# Side-chain preferences of a minibinder against a bacterial anti-sigma factor antagonist

The target is a bacterial anti-sigma factor antagonist with the sequence: MTLKISTKLSEATTSYLVLDGKLDAITAPELEEFVDRNLDPAIATLILDLQALSFVSSAGLRIFAKLRKMMKSRDGKAFFVNLSPQVKKVFDIVKAVPIAEVFQDIEELDAYLANMQRKDTEEQD

The starting design is a helical minibinder of 89 residues: SAKALARLDYEGAKEWFLSVDPFEDPEGYFTALVIVTLGFNTAVAKGALSKKEIKEMKKILKKGKKLAKKALKKLDPELYKQNKDYFAQ

Structure prediction before any mutation:
């Protein structure tokens, strides 16, 4: 039973985590503990790369919901990218609730964030 | 085993769901309800729950759906509107 968590890119306000393996009742606490110990309070954008995540259970979804709520409480956001088809089916089942903002890849996320920044500038006058 | 893991997943989701006050945190309660329902259905499919446990949890989920509907309509009507189909089932 394994989950490997690694940081791919670390910037002043953005943390990019790669999840490799399975996220279930045994491994979900490892993700929670990793974030509790390693996520700098200054981080406003948390990106979870799920390309290597082969399975997510209800325990895993609970931790994703907790992480999203934690980021919202600091006026930040959590994003999920590169979902496998199996994991995407689980997210589709629960999509009725605001657990995640999901993008196919980092390029789609970057375009989304750039568009939001441009809109803010235009509205400022 | 897959059976034991599904039961462990379910028990954690149930504990969380039961810990959320629907009138203090209606969005959190609704989120927990949806997630524990998935965990429950998975545990049932894996044969991880007794007939008594299934009967009891079905009652809890039915009550939870009514409470989530009531709480969202009162405290977060926009989220209720976005999920009317869920509650019409």
């Amino acid at each position: 039973m394994t989950l490997k968590i690694s940081t791919k890119l670390s910037e002043a306000t953005t943390s990019y985590l790669v999840l490799d393996g399975k996220l279930d009742a045994i491994t979900a606490p490892e993700l929670e503990e990793f974030v509790d110990r390693n996520l700098d309070p200054a981080i406003a954008t948390l990106i979870l790369d799920l390309q290597a995540l082969s399975f997510v259970s209800s325990a895993g979804l609970r931790i994703f919901a907790k992480l999203r709520k934690m980021m919202k409480s600091r006026d930040g956001k959590a994003f999920f990218v590169n979902l496998s088809p199996q994991v995407k089916k689980v997210f589709d089942i629960v999509k009725a609730v605001p657990i995640a903002e999901v993008f196919q890849d980092i390029e789609e996320l970057d375009a989304y964030l750039a568009n939001m920044q441009r809109k803010d500038t235009e509205e400022q006058d | 085993s897959a059976k034991a893991l599904a039961r462990l997943d379910y028990e954690g989701a149930k504990e969380w769901f039961l810990s959320v006050d629907p009138f203090e945190d209606p969005e959190g309660y609704f989120t927990a309800l949806v997630i524990v329902t998935l965990g429950f259905n998975t545990a049932v499919a894996k044969g991880a729950l007794s007939k008594k446990e299934i009967k009891e949890m079905k009652k809890i989920l039915k009550k939870g759906k009514k409470l989530a509907k009531k709480a969202l309509k009162k405290l977060d009507p926009e989220l209720y509107k976005q999920n009317k189909d869920y509650f019409a089932q």

At one edge of the target site, a loop bearing Asp24, Ala25 and Ile26 lies beside Ser57, Ser58 and Ala59. The middle is a largely hydrophobic surface formed by Leu61, Val90, Ile93, Val94 and the loop from Ala96 to Ile99, and Arg62, Arg68, Lys69 and Lys72 make a basic rim. The binder meets this site mainly through its first two helices.

All structures and changes in binding described here are computational predictions rather than experimental observations. Each mutant is made from the running best, initially the starting design, and compared with it.

## The interface margins and the serine edge

The first mutant, Trp16Asp/Glu27Asp, replaces a tryptophan that rests on target Arg62 and a glutamate that lies against target Pro98. Its affinity for the target is estimated to be lower than that of the running best. No reliable arrangement of the complex emerges. Loss of the broad indole surface is a plausible cost, but this mutant cannot separate the two substitutions.

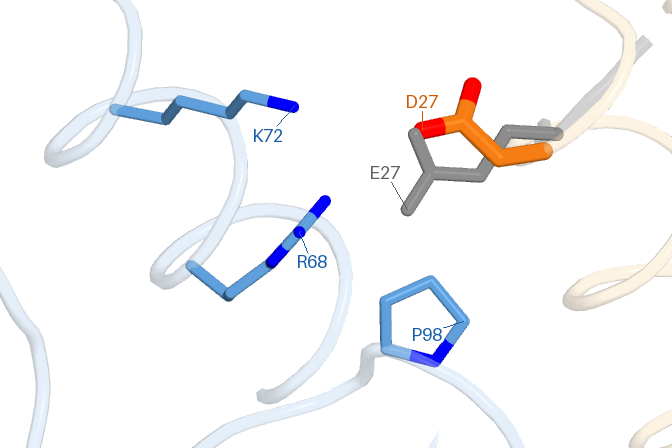
Glu27Asp, with the old side chain in gray, the new one in orange, and target Arg68, Lys72 and Pro98 in blue. The close-ups each come from a single predicted structure, whose polar contacts are dashed; the text follows the consensus of the predictions, so the two can differ.

Thr31Leu enlarges a helix 2 residue that touches target Val97 and Ile99. The predicted verdict is reduced binding. The leucine's contacts are uncertain, although its greater reach may be hard to accommodate even among hydrophobic neighbours.

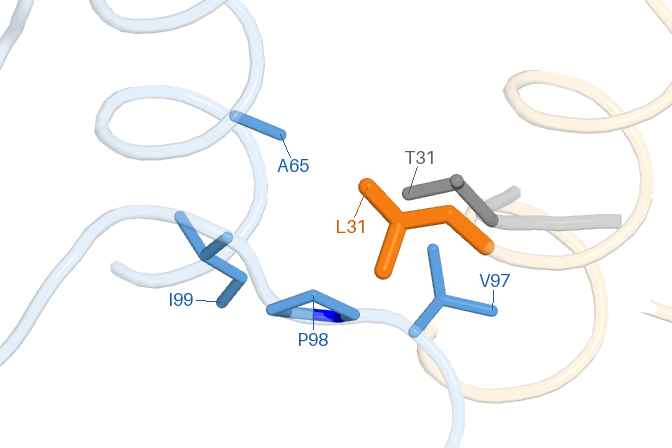
Thr31Leu beside target Ala65, Val97, Pro98 and Ile99.

Leu5Phe/Glu27Val alters a helix 1 leucine lying on target Asp24 and Ile26, together with the glutamate next to target Pro98. Edited in this way, the binder is expected to bind far less strongly. It cannot be placed with confidence, and either the bulkier ring or the loss of an acidic side chain could be responsible.

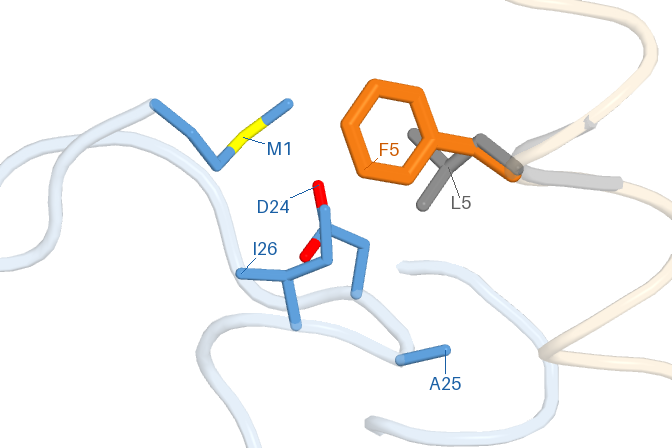
Leu5Phe, overlaid on the earlier design's pose, near target Asp24, Ala25 and Ile26.

Asp9Arg reverses the charge of a helix 1 residue that touches target Ala25 and hydrogen-bonds to its backbone and to target Ser57. The estimated affinity is far lower than that of the running best. No dependable binding geometry is found. A long, positive side chain probably cannot reproduce the close polar contacts of aspartate.

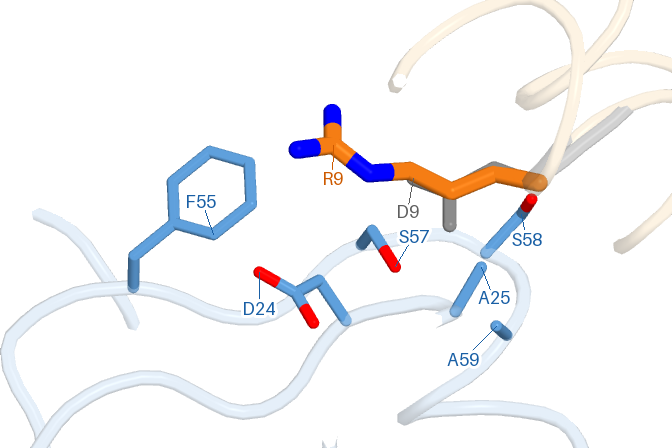
Asp9Arg, overlaid on the earlier design's pose, with target Asp24, Ala25, Ser57 and Ser58.

Asp9Tyr puts an aromatic ring in place of the same aspartate, between target Ala25 and Ser57. The computed verdict is greatly reduced binding. The complex is again poorly defined, which suggests that a hydroxyl group is of little use here when it comes on so large a side chain.

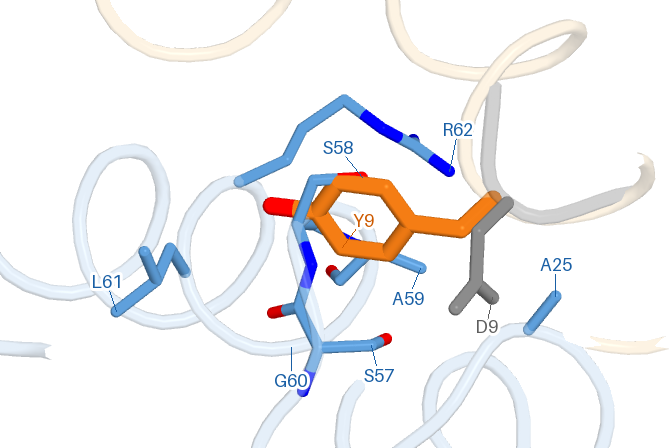
Asp9Tyr, overlaid on the earlier design's pose, with target Ala25 and the stretch from Ser57 to Arg62.

## The hydrophobic centre and its borders

Phe30Trp/Leu38Phe enlarges two helix 2 residues: Phe30 sits on target Val97, while Leu38 only grazes target Leu61, Val90 and Ile93. With these substitutions the binder is predicted to bind more strongly, and both pass into the new running best.

Trp30 now covers target Ala96 as well as Val97, and Phe38 settles against target Ser58, Leu61, Val90, Ile93 and Val94. Binder Asp9 gains packing against target Ser57 and a hydrogen bond from its own backbone to target Ser58, whereas binder Asn83 loses its hydrogen bond to the backbone of target Ala96. Fuller coverage of the hydrophobic surface is the likely benefit, though the credit belongs to the pair.

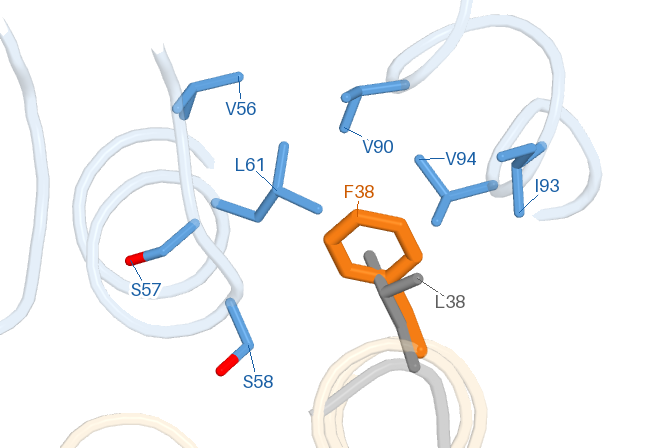
Leu38Phe among target Ser58, Leu61, Val90, Ile93 and Val94.

Val34Tyr/Ile35Tyr changes the middle of the same helix, where the valine meets target Val94 and Val97 and the isoleucine meets target Ser58, Leu61 and Ile99. Affinity is estimated to fall far below that of the running best. The new contacts cannot be assigned, but positions that are already packed may have no room for large rings with polar tips.

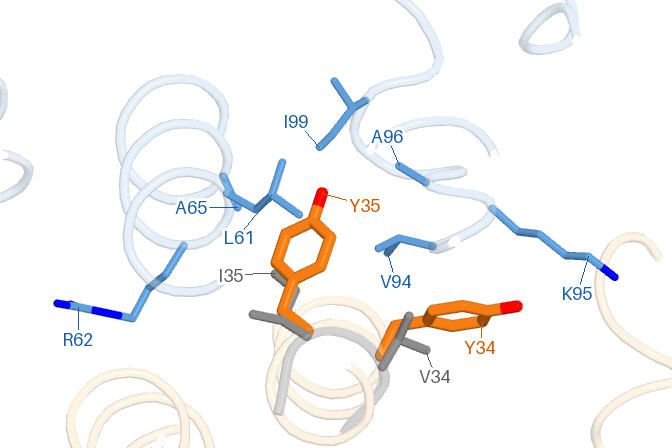
Val34Tyr/Ile35Tyr with target Leu61, Arg62, Ala65, Val94 and Ile99.

Tyr10Arg/Asp25Ala replaces a tyrosine that brushes target Ser58 and a binder loop aspartate that forms a salt bridge with target Lys69. The prediction is sharply reduced binding, with no trustworthy placement of the binder. Both substitutions make the binder more positive, which may be unfavourable opposite a basic rim, and alanine cannot keep the salt bridge.

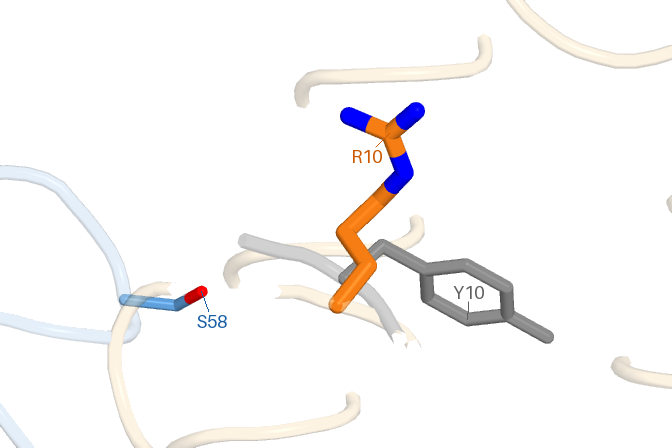
Tyr10Arg, overlaid on the earlier design's pose, beside target Ser58.

Glu27Leu removes a side chain that, in the running best, pairs with target Arg68 and leans on target Pro98. This mutant is expected to bind less strongly. Leucine keeps the proline contact but loses the salt bridge, suggesting that packing alone does not replace a negative charge here.

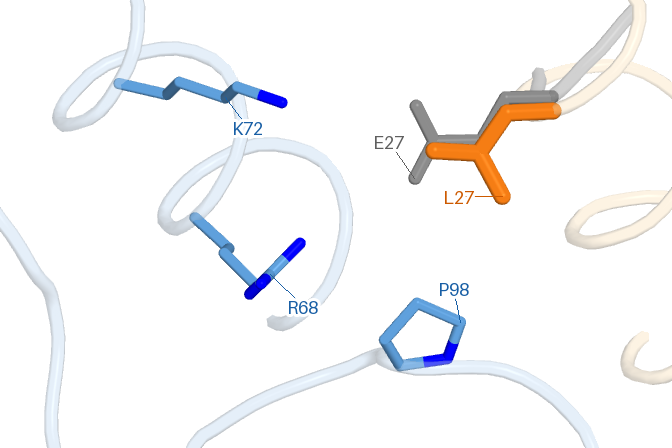
Glu27Leu near target Arg68, Lys72 and Pro98.

Val34Ile/Phe38Ile places isoleucine both at the contact with target Val94 and Val97 and at the position spanning target Ser58, Leu61, Val90, Ile93 and Val94. Its estimated affinity is much lower than that of the running best. The mode of binding is unresolved; crowding at binder position 34 and lost coverage at 38 are both possible causes.

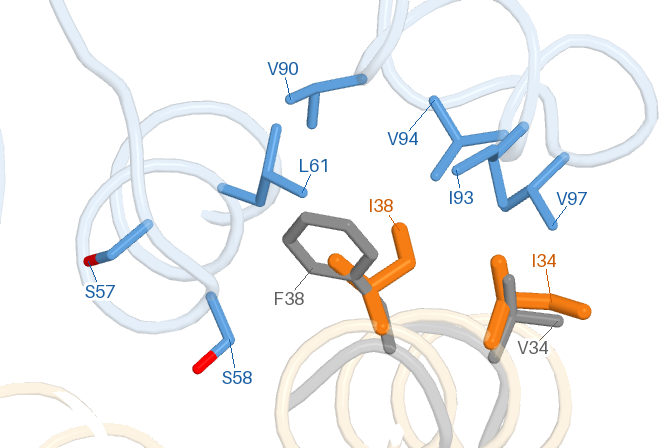
Val34Ile/Phe38Ile against target Leu61, Val90, Ile93, Val94 and Val97.

Phe38Met exchanges only the ring on that hydrophobic patch for a flexible chain. The modelled verdict is reduced binding. Methionine reaches target Ser57, Ser58, Leu61 and Val90 but gives up Ile93 and Val94, and binder Asp9 no longer packs against target Ser57. The broad ring appears to span this surface better.

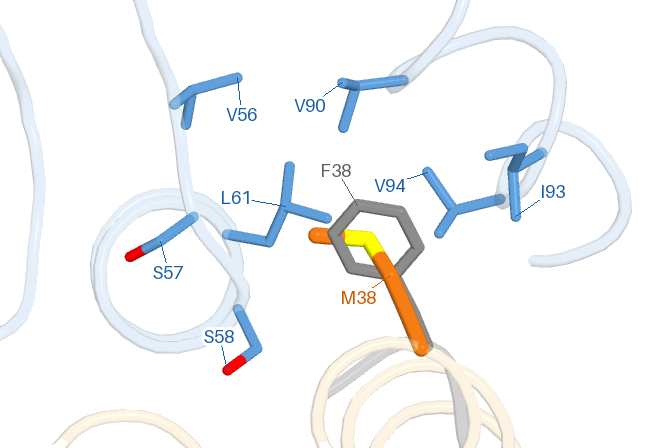
Phe38Met with target Ser57, Ser58, Leu61, Val90, Ile93 and Val94.

## Around target Ser57 to Arg62

Asp9Asn neutralises the aspartate that hydrogen-bonds to target Ala25, Ser57 and, through its backbone, Ser58. So edited, the binder is predicted to bind less strongly. Asparagine retains these bonds, its packing shifts from target Ala25 to Ala59, and binder Ile35 loses contact with target Ile99. The contacts offer no clear explanation, although a carboxylate may accept stronger hydrogen bonds than an amide.

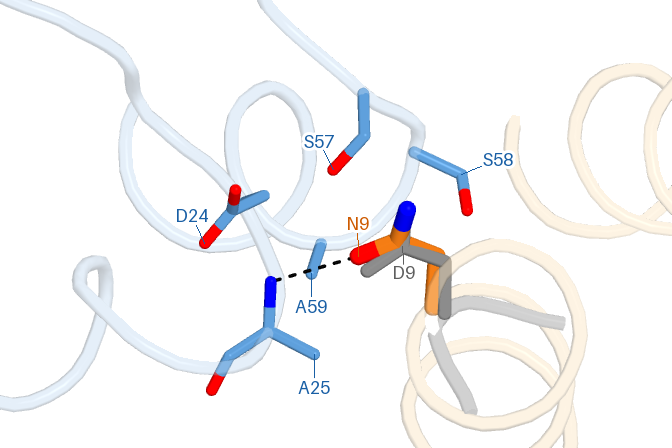
Asp9Asn with target Ala25, Ser57, Ser58 and Ala59.

Ala13Arg/Phe38Met changes an alanine in slight contact with target Ser58 and Arg62, and again replaces the ring on the hydrophobic patch. Affinity is estimated to be far lower than that of the running best, and no convincing complex results. Since Phe38Met alone costs less, the arginine probably adds a penalty, perhaps through crowding or repulsion from target Arg62.

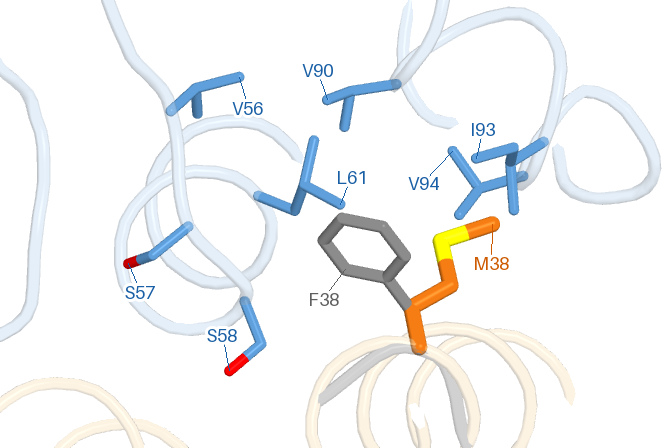
Phe38Met, overlaid on the earlier design's pose, with target Ser58, Leu61, Val90, Ile93 and Val94.

Gly12Ile adds a side chain to helix 1 where glycine scarcely reaches target Arg62. The computed verdict is improved binding, and this mutant becomes the running best. Ile12 lies against target Ala25 and Ala59. Binder Asp9 shifts its packing from target Ala25 to Ala59, binder Trp16 gains target Ala65, and binder Trp30 gains target Pro98. The isoleucine probably fills space left open over the small alanines.

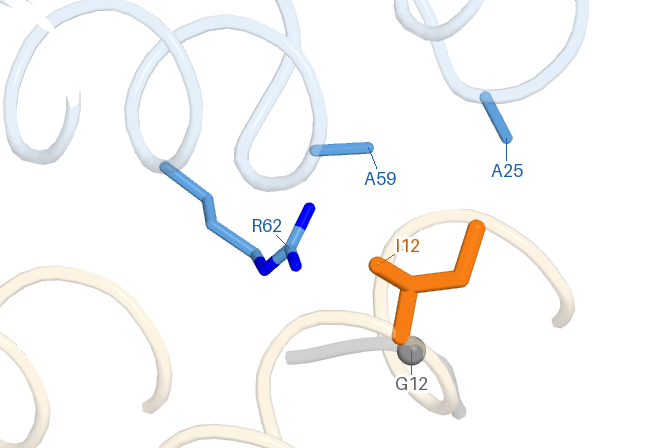
Gly12Ile beside target Ala25, Ala59 and Arg62.

Gly39His replaces a helix 2 glycine that lightly touches target Ser58. The resulting binder is expected to bind much less strongly. Its position on the target is uncertain, but the helix may pass too close to the serine to admit a ring.

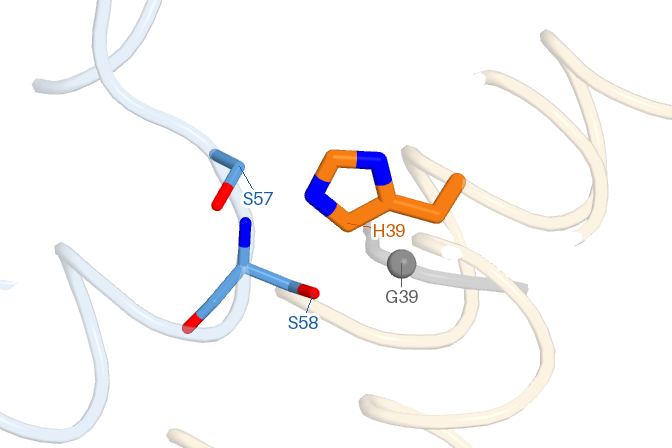
Gly39His beside target Ser57 and Ser58.

## The basic rim and the polar contacts

Glu27Asp, now on its own, shortens a side chain that in the running best forms salt bridges with target Arg68 and Lys72 and rests on Pro98. Its affinity is estimated to be close to that of the running best, which keeps Glu27. Aspartate makes only glancing contact with target Lys72 and Pro98. Taken with Glu27Leu, this suggests that negative charge near the rim matters more than particular salt bridges. It also points to Trp16Asp as the liability in the first mutant, although the background differs.

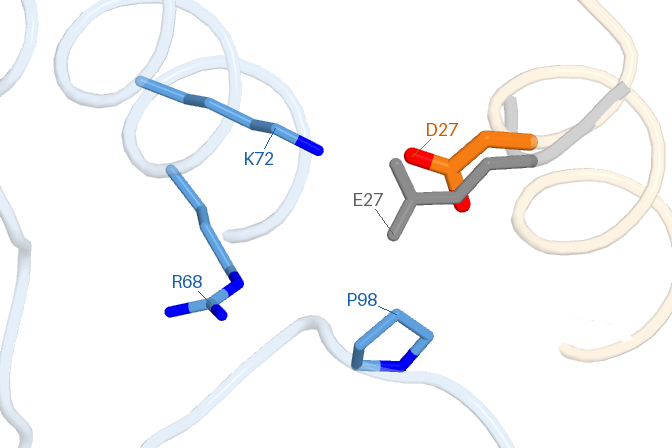
Glu27Asp near target Arg68, Lys72 and Pro98.

Tyr10Glu/Ile35Leu alters the tyrosine at the fringe of target Ser58 and the isoleucine seated on target Ser58, Leu61 and Ile99. The predicted verdict is greatly reduced binding. Glu10 makes no lasting contact with the target, and Leu35 lies against target Leu61, Arg62 and Val94. Binder Asp9 turns its side chain toward target Ser58, losing its hydrogen bond to target Ala25, its packing against Ser57 and its own backbone bond to Ser58. This rearrangement may underlie the loss, but cannot be traced to either substitution alone.

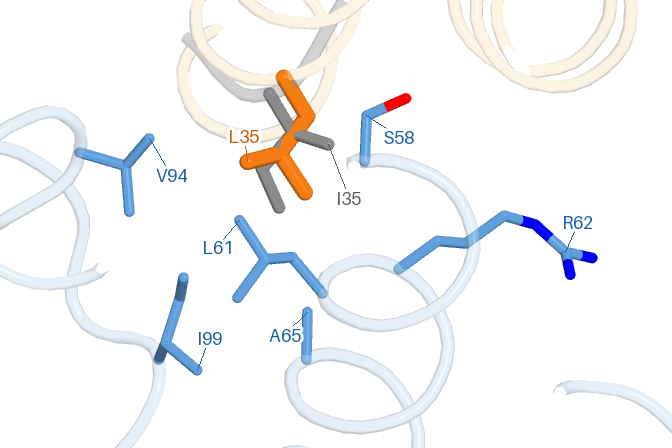
Ile35Leu among target Ser58, Leu61, Arg62, Val94 and Ile99.

Asp9Glu lengthens the acid that engages target Ala25, Ser57, Ser58 and Ala59. With this substitution the binder is predicted to bind less strongly. Glutamate keeps the hydrogen bonds and also bonds to the backbone of target Ala59, but brings its charge close to target Asp24. Contact is lost between binder Leu5, Ile12 and Trp30 and target Asp24, Ala59 and Pro98, respectively. Repulsion and looser packing seem to outweigh the added bonding.

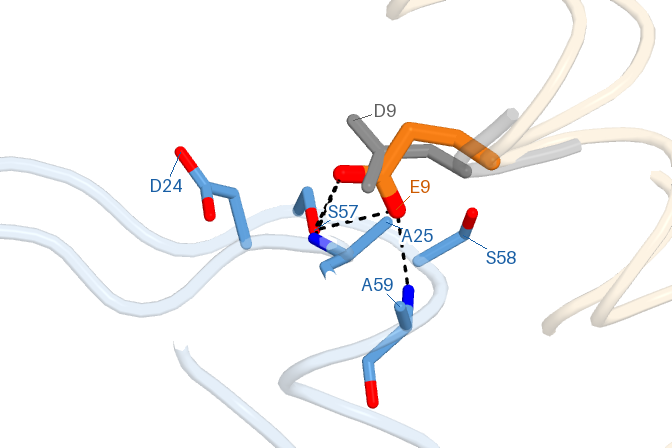
Asp9Glu with target Asp24, Ala25, Ser57, Ser58 and Ala59.

Gly28Glu introduces an acid at a helix 2 position that has no persistent contact with the target. Its affinity is estimated to be higher than that of the running best, and the substitution is kept. Glu28 forms a salt bridge with target Lys69, which also pairs with binder Asp25. The likely benefit is better charge complementarity without disturbance to existing contacts.

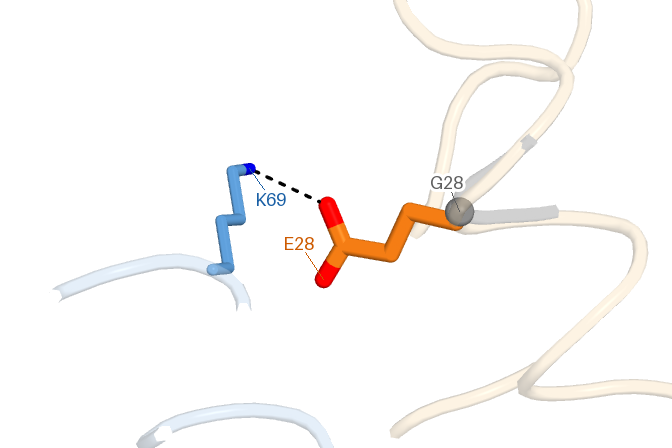
Gly28Glu beside target Lys69.

## The interface as a whole

The best design overall carries Gly12Ile/Gly28Glu/Phe30Trp/Leu38Phe. It is predicted to bind far better than the starting design, and its interface is modelled with confidence.

Its sequence is: SAKALARLDYEIAKEWFLSVDPFEDPEEYWTALVIVTFGFNTAVAKGALSKKEIKEMKKILKKGKKLAKKALKKLDPELYKQNKDYFAQ

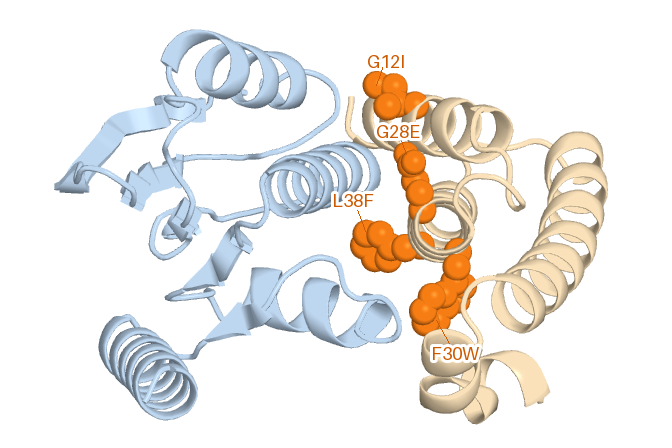
The whole final complex, with the target in pale blue, the binder in pale orange and the side chains that differ from the start as orange spheres.

At the serine edge, the predictions favour aspartate at binder position 9, hydrogen-bonded to target Ala25, Ser57 and Ser58. Arginine, tyrosine and even the conservative asparagine and glutamate all fare worse, so both short length and negative charge appear to matter. Around it, binder Leu5, Leu8 and Ile12 supply aliphatic packing against the target loop and Ala59, with isoleucine preferred to glycine at 12.

Over the hydrophobic centre, the favoured pattern is aromatic binder residues at either end, Trp30 and Phe38, with compact, β-branched Thr31, Val34 and Ile35 between them. Along the basic rim, the favoured design lays Trp16 against target Arg62 and Ala65, and presents acids at binder positions 25, 27 and 28 to target Arg68, Lys69 and Lys72.

The predictions argue against making the binder more positive near that rim, extending an acid toward target Asp24, or replacing the ring at binder position 38. They also discourage added bulk at binder positions 31 and 39, and probably at 13, 34 and 35, which change only in double mutants. Larger side chains appear to help where they reach uncovered hydrophobic surface or an opposite charge while leaving the hydrogen bonds of binder Asp9 intact.